Student: What surface of the target, glutaredoxin, does this minibinder cover?
Target sequence: MSDVQEFIRETVTQHPVVLFMKGTAQFPQCGFSGKAIQILKSCGVKKLVTVNVLEDDEVRQGIKEFSSWPTIPQLYVAGEFIGGSDIMNEMNESGELKTLLEQSGATA
Starting binder: DEEERRREIERIAERALRTSIRMLEIAARMARKAKNDPEESEEYKEELKAVKKRVIKQYERLVKLGVPEEAKKEFKEKLEEFIKIIKNQ

Modelled complex:
């Protein structure tokens, strides 16, 4: 087990909501990452942890292996991989994302 | 003790399988929308392909841990429905 895989596992299990993204919540560096942030803010997330994959190429490649998912951003809620930007958008349009986030305690 | 541990593993496996079923349901809705709006299709296609690959890989792993037959049946139904939708594009 690599050190980066352990880091990712600890990060997603120790926080109720984690977004792996390009850039930061304040300064997204990709349109898809920026959209993911806007969606999470619109859902009222208060306890968002973000990981900027542009700062660490091992994390950037490691998260794709960890999730078996090829794209950034990647959303994790209560330690479970939820999806990328398109899945997040679909769940936001249906209201399912807000329900999931409220159930995790991320909006309180 | 060993029986309690086995039941806990089975509960975790069923929860993970039901999360995969939810992902398939969401992906099916995305795929139906993409039929009606081809401009969305390239990004959707990559994520839809990723959904298929991930849920199949998870299913193969989770059934070895012990999941209810009802959950396996539901997964197969949702996967088949999803595949039919993306094949008709």
């Amino acid at each position: 087990m690599s050190d980066v895989q352990e880091f990712i596992r600890e990060t997603v299990t120790q926080h109720p909501v984690v977004l792996f993204m390009k850039g930061t919540a304040q300064f997204p560096q990709c349109g898809f990452s920026g959209k993911a942030i806007q969606i999470l803010k619109s859902c009222g997330v208060k306890k968002l942890v973000t990981v900027n994959v542009l700062e660490d190429d091992e994390v950037r490649q490691g998260i794709k292996e960890f999730s078996s998912w090829p794209t950034i951003p990647q959303l994790y809620v209560a330690g479970e991989f939820i999806g990328g930007s398109d899945i997040m958008n679909e769940m936001n349009e249906s209201g399912e994302l807000k329900t999931l986030l409220e159930q995790s305690g991320a909006t309180a | 003790d060993e029986e309690e541990r086995r039941r806990e593993i089975e509960r975790i496996a069923e929860r993970a399988l039901r999360t995969s079923i939810r992902m398939l349901e969401i992906a099916a809705r995305m795929a139906r929308k993409a039929k009606n709006d081809p401009e969305e299709s390239e990004e959707y296609k990559e994520e839809l392909k990723a959904v298929k690959k991930r849920v199949i890989k998870q299913y193969e792993r989770l059934v070895k841990l012990g999941v209810p037959e009802e959950a396996k049946k539901e997964f197969k139904e949702k996967l088949e429905e999803f595949i039919k939708i993306i094949k008709n594009q």

Tutor: Two binder helices lie across a target loop containing Trp69, a strand carrying Phe81, and a helical stretch with acidic Asp86, Glu90 and Glu93 beside nonpolar Ile87 and Met91. Every structure and outcome here is computed, and no binder has been made or measured. Each variant is compared with the parent, the best design so far.

Student: What comes of changing the binder's isoleucine 26 to proline, lysine 33 to arginine and alanine 50 to glycine?

Tutor: Predicted binding is far weaker, with no reliable placement on the target. In the parent, Ile26 rests against the target's Glu90 and Met91. Proline and glycine both tend to destabilize helices, a plausible but unisolated cause.

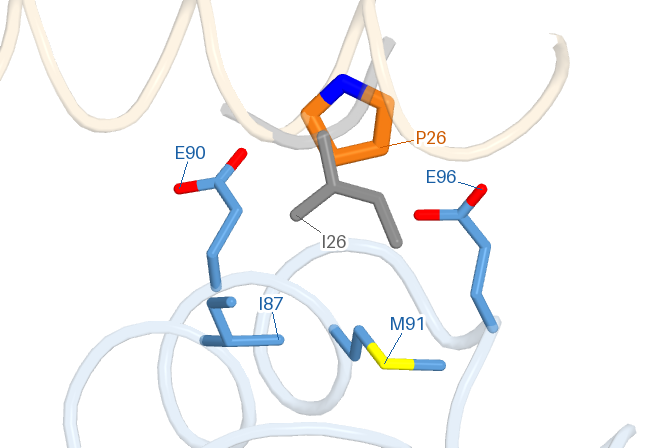
Isoleucine 26 to proline, overlaid on the parent's pose near target Glu90 and Met91, with the old side chain gray, the new orange and target residues blue. These views use one predicted model apiece and draw its polar contacts as dashes; only those that persist from model to model count as bonds in the text.

Student: And arginine 29 to histidine, alanine 50 to glycine and arginine 54 to glutamine?

Tutor: This greatly underperforms in silico, and its docking is uncertain. Arg29 normally forms salt bridges with the target's Glu90 and Glu96, while Arg54 hydrogen-bonds to its Ser67 backbone. Disturbing either could matter, as could the glycine.

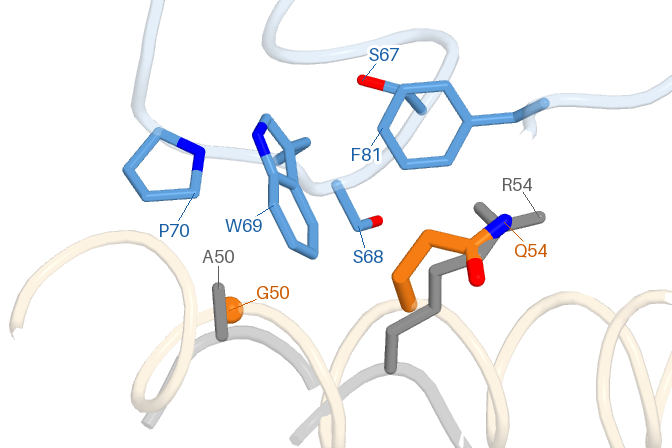
Arginine 54 to glutamine and alanine 50 to glycine, near target Ser67, Trp69 and Pro70.

Student: What about arginine 29 to leucine alone?

Tutor: It is expected to reduce affinity sharply, and no dependable complex emerges. Leucine cannot pair with the target's Glu90 and Glu96, so those salt bridges probably help anchor the first helix.

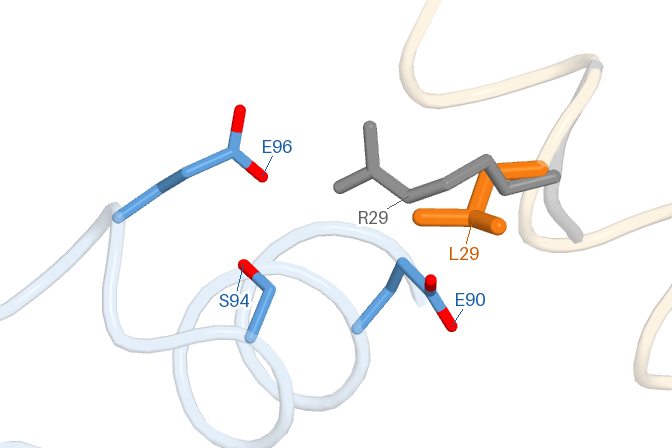
Arginine 29 to leucine, overlaid on the parent's pose near target Glu90 and Glu96.

Student: How does valine 51 to histidine fare?

Tutor: It is computed to be highly unfavorable, leaving the binding mode unresolved. Val51, in the second helix, sits against the target's Trp69, where a larger, more polar ring may fit poorly.

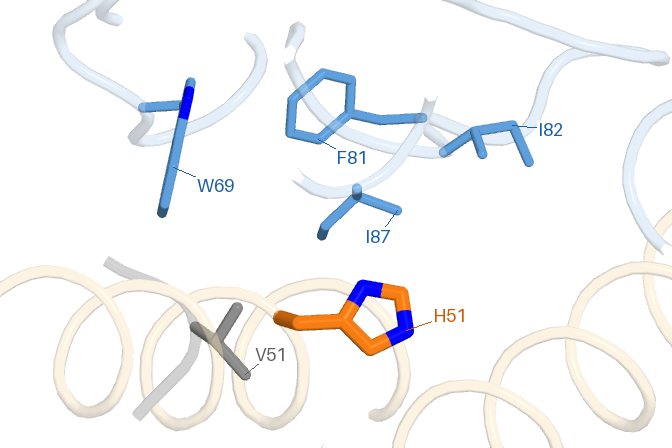
Valine 51 to histidine, near target Trp69, Phe81 and Ile87.

Student: And lysine 33 to leucine?

Tutor: The variant is predicted to bind much worse and finds no convincing position. Lys33 offers a positive charge to the target's Glu90 and Glu93, which leucine presumably leaves uncompensated.

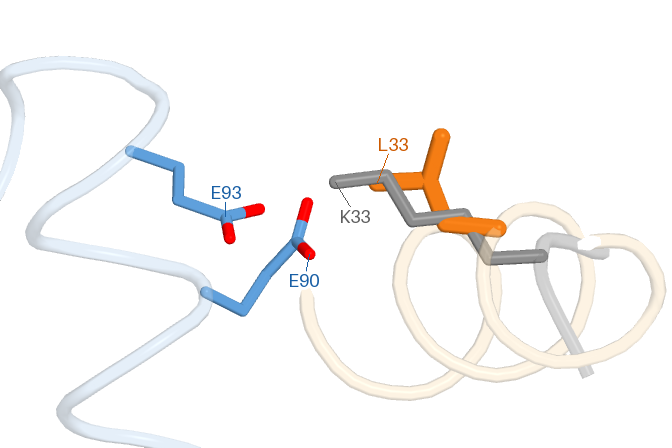
Lysine 33 to leucine, overlaid on the parent's pose near target Glu90 and Glu93.

Student: What of arginine 29 to lysine, glutamate 43 to methionine and valine 51 to isoleucine?

Tutor: Together they underperform badly in silico, without a trustworthy pose. Lysine keeps the charge but has less reach toward the target's glutamates, isoleucine adds bulk beside its Trp69, and methionine replaces the acid near its Phe32 and Asp86. Their effects cannot be separated.

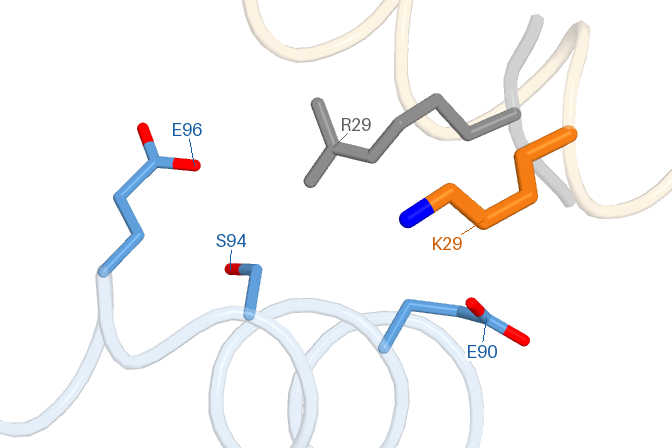
Arginine 29 to lysine, near target Glu90 and Glu96.

Student: Suppose we change arginine 22 to phenylalanine, lysine 33 to arginine and alanine 50 to methionine?

Tutor: Predicted affinity drops steeply, and the placement is unreliable. Arg22 only grazes the target's Leu100, whereas Ala50 nestles against its Trp69 and Pro70. Crowding by methionine is one possible explanation.

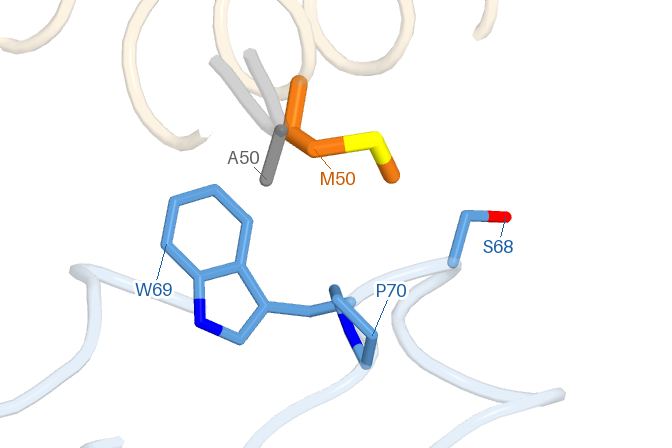
Alanine 50 to methionine, near target Trp69 and Pro70.

Student: And alanine 50 to tryptophan by itself?

Tutor: That is computed to be strongly unfavorable, with no credible docking. Alanine's methyl group already meets the target's Trp69 and Pro70, suggesting little room for a bulky ring.

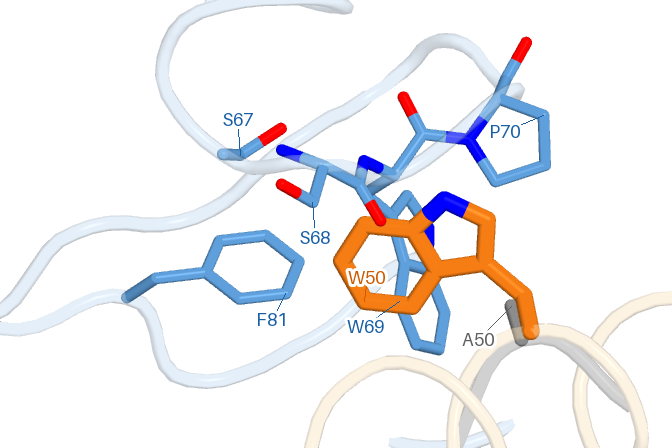
Alanine 50 to tryptophan, overlaid on the parent's pose near target Trp69 and Pro70.

Student: What about glutamate 47 to leucine, alanine 50 to methionine and valine 51 to leucine?

Tutor: These are expected to reduce affinity greatly, and the complex is poorly defined. Glu47 hydrogen-bonds to the target's backbone at Ser85, Asp86 and Ile87, which leucine's side chain cannot do. The other edits may also crowd the target's Trp69.

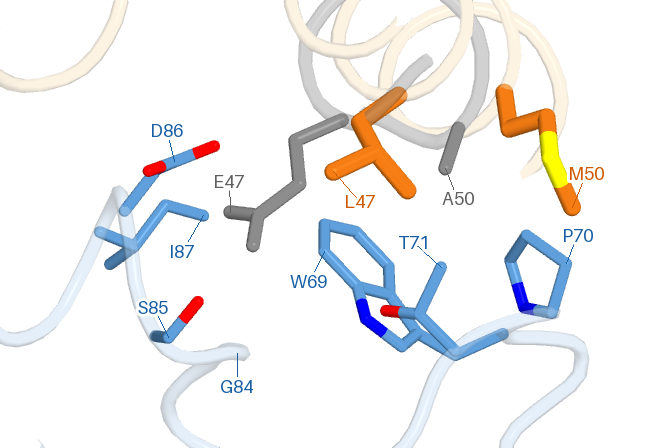
Glutamate 47 to leucine and alanine 50 to methionine, overlaid on the parent's pose near target Trp69 and Ser85 to Ile87.

Student: And methionine 23 to leucine, glutamate 46 to aspartate and glutamate 47 to aspartate?

Tutor: Predicted binding is much weaker, with no settled pose. The shorter Asp47 may miss the target backbone. However, Met23's contact with the target's Phe81 and Ile87, and Glu46's with its Thr71, are at stake too.

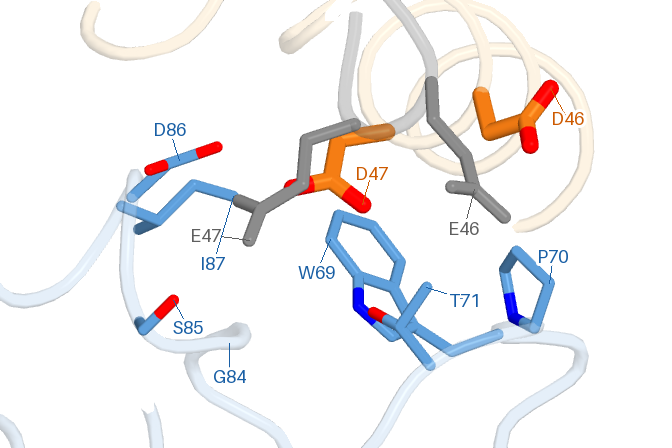
Glutamate 47 to aspartate and glutamate 46 to aspartate, near target Thr71 and Ser85 to Ile87.

Student: How does arginine 54 to leucine do?

Tutor: It underperforms heavily in silico, and its position is doubtful. Leucine might still touch the target's Phe81, but cannot supply arginine's hydrogen bond to the Ser67 backbone, a likely reason.

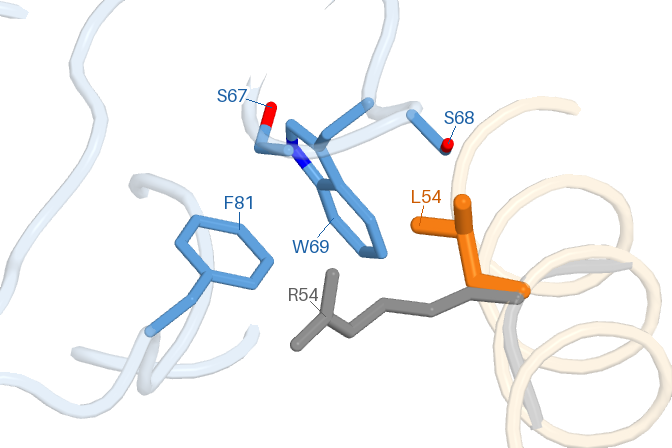
Arginine 54 to leucine, overlaid on the parent's pose near target Ser67 and Phe81.

Student: And arginine 54 to histidine?

Tutor: It is expected to enhance affinity, and becomes the parent. His54 keeps the bond to the target's Ser67 and the contact with Phe81, and also meets Trp69. A hydrogen-bonding ring seems to suit these aromatic neighbors. Elsewhere, the binder's Arg15 gains a salt bridge to target Glu80, while its Lys57 loses a hydrogen bond to target Ser68.

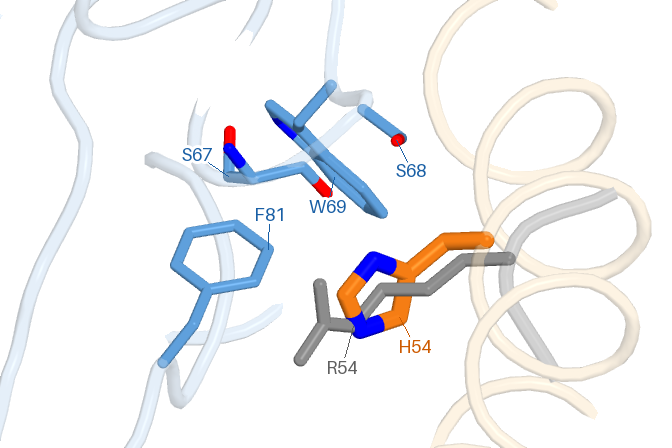
Arginine 54 to histidine, near target Ser67, Trp69 and Phe81.

Student: What about tyrosine 44 to lysine?

Tutor: Predicted binding is stronger, so this edit is also carried forward. Both side chains lie against the target's Asp86. Positive charge may suit that acidic neighborhood, though lysine shows no salt bridge. The contacts leave the gain unexplained, especially as the binder's Arg15 loses target Glu80 and its Met23 loses target Trp69.

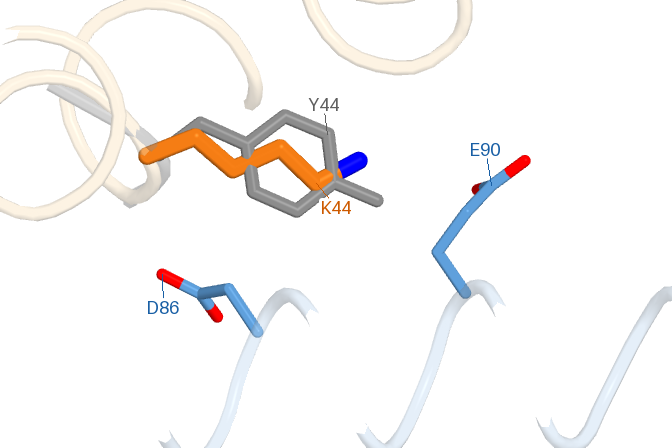
Tyrosine 44 to lysine, near target Asp86 and Glu90.

Student: And arginine 22 to leucine, methionine 23 to glutamine and isoleucine 26 to threonine?

Tutor: This variant is predicted to bind worse. Leu22 reaches the target's Met91 and Glu96, Gln23 trades nonpolar contact for hydrogen bonds to its Phe81 and Ile82 backbone, and Thr26 adds contact with its Ile87. Polar groups on this greasy patch may cost more than they return.

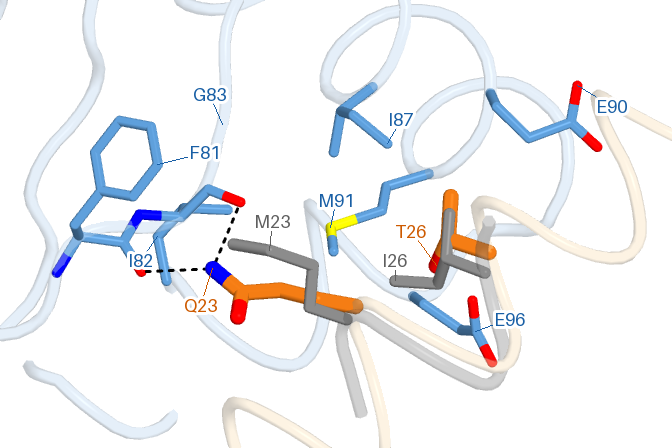
Methionine 23 to glutamine and isoleucine 26 to threonine, near target Phe81, Ile87 and Met91.

Student: What of lysine 33 to tyrosine, glutamate 46 to histidine and lysine 57 to glutamate?

Tutor: The combination is computed to be unfavorable. His46 still touches the target's Thr71, and Glu57 hydrogen-bonds to its Ser68, but Tyr33 makes no lasting contact. Losing the salt bridges to target Glu90 and Glu93 is the likeliest cause, consistent with leucine at this position.

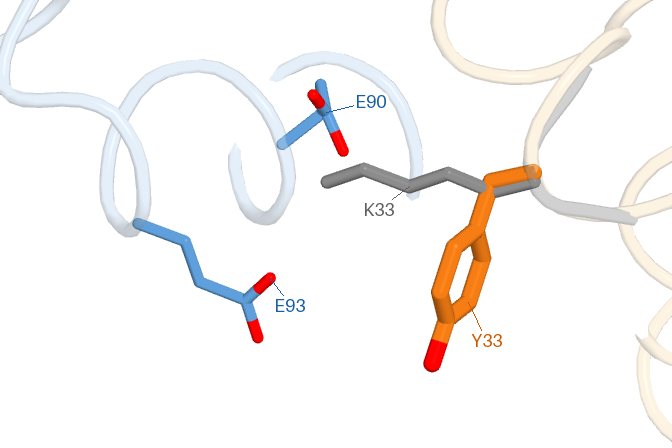
Lysine 33 to tyrosine, near target Glu90 and Glu93.

Student: And glutamate 47 to histidine?

Tutor: It is expected to reduce affinity. Histidine still touches the target's Trp69, Asp86 and Ile87, but the backbone hydrogen bonds vanish, as does the binder's Glu46 contact with target Thr71. Glutamate's bonds at the start of that target helix apparently outweigh repulsion from Asp86.

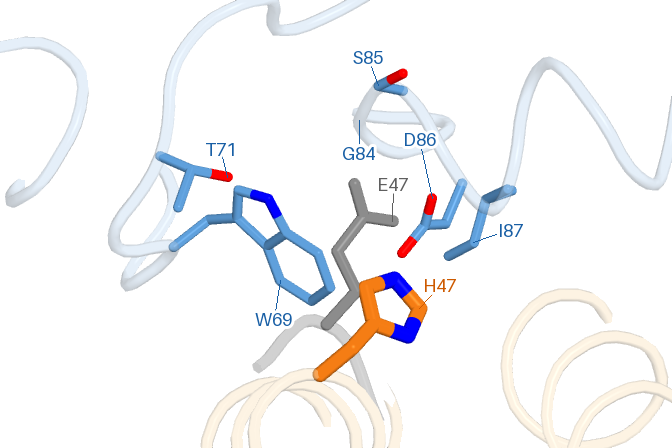
Glutamate 47 to histidine, near target Trp69 and Ser85 to Ile87.

Student: How about lysine 57 to methionine?

Tutor: Predicted binding is essentially unchanged, so the parent stays. Methionine leans on the target's Ser68, which lysine only brushes. The binder's Arg18 and Arg22 gain salt bridges to target Glu80, its Met23 swaps target Ile87 for Trp69, and its Arg29 fits less snugly against target Glu90. These shifts may cancel out.

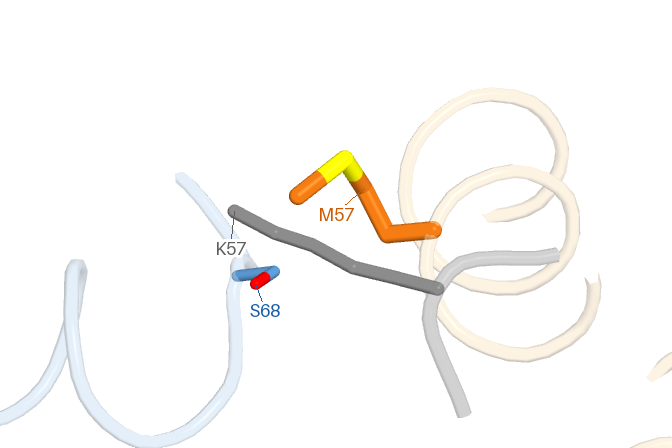
Lysine 57 to methionine, near target Ser68.

Student: And glutamate 10 to alanine, isoleucine 26 to valine and glutamate 43 to histidine?

Tutor: This outperforms the parent in silico and replaces it. Position 10 stays out of contact. Val26 remains nonpolar and adds the target's Ile87 to Glu90 and Met91. Where Glu43 skimmed the target's Asp86, His43 hydrogen-bonds to it and meets Phe32. The binder's Lys44 also gains a hydrogen bond to Asp86 involving backbone, and its Met23 exchanges target Ile87 for Trp69. Replacing an acid beside an acid plausibly helps, but no edit earns separate credit.

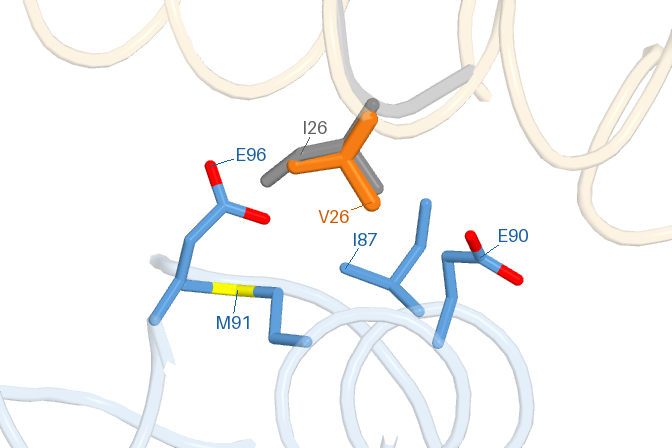
Isoleucine 26 to valine, near target Ile87, Glu90 and Met91.

Student: Which design is best overall?

Tutor: That last variant, which carries Ala10, Val26, His43, Lys44 and His54. Its interface is confidently modelled, and it is predicted to bind far better than the starting binder.
Final sequence: DEEERRREIARIAERALRTSIRMLEVAARMARKAKNDPEESEHKKEELKAVKKHVIKQYERLVKLGVPEEAKKEFKEKLEEFIKIIKNQ

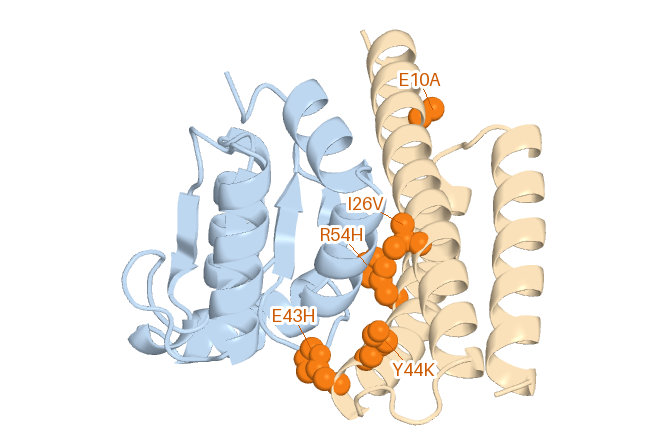
The whole final complex, with the target pale blue, the binder pale orange and side chains that differ from the start as orange spheres.

Student: So what does this target want from a binder?

Tutor: The predictions favor positive Arg29 and Lys33 facing the target's Glu90, Glu93 and Glu96, and Glu47 reaching its backbone from Ser85 to Ile87. Around the target's Trp69, they favor small Ala50 and Val51, with a hydrogen-bonding histidine at binder position 54. Beside the target's Asp86, they favor Lys44 and, more tentatively, His43. Nonpolar Met23, Val26 and Met30 cover the target's Phe81, Ile87 and Met91, although position 30 is never varied.

They argue against removing the charge at binder positions 29 or 33, adding bulk at 50 or 51, replacing Glu47, or putting leucine at 54. On evidence from combined edits only, they also disfavor proline or glycine within these helices and polar side chains at 23 and 26.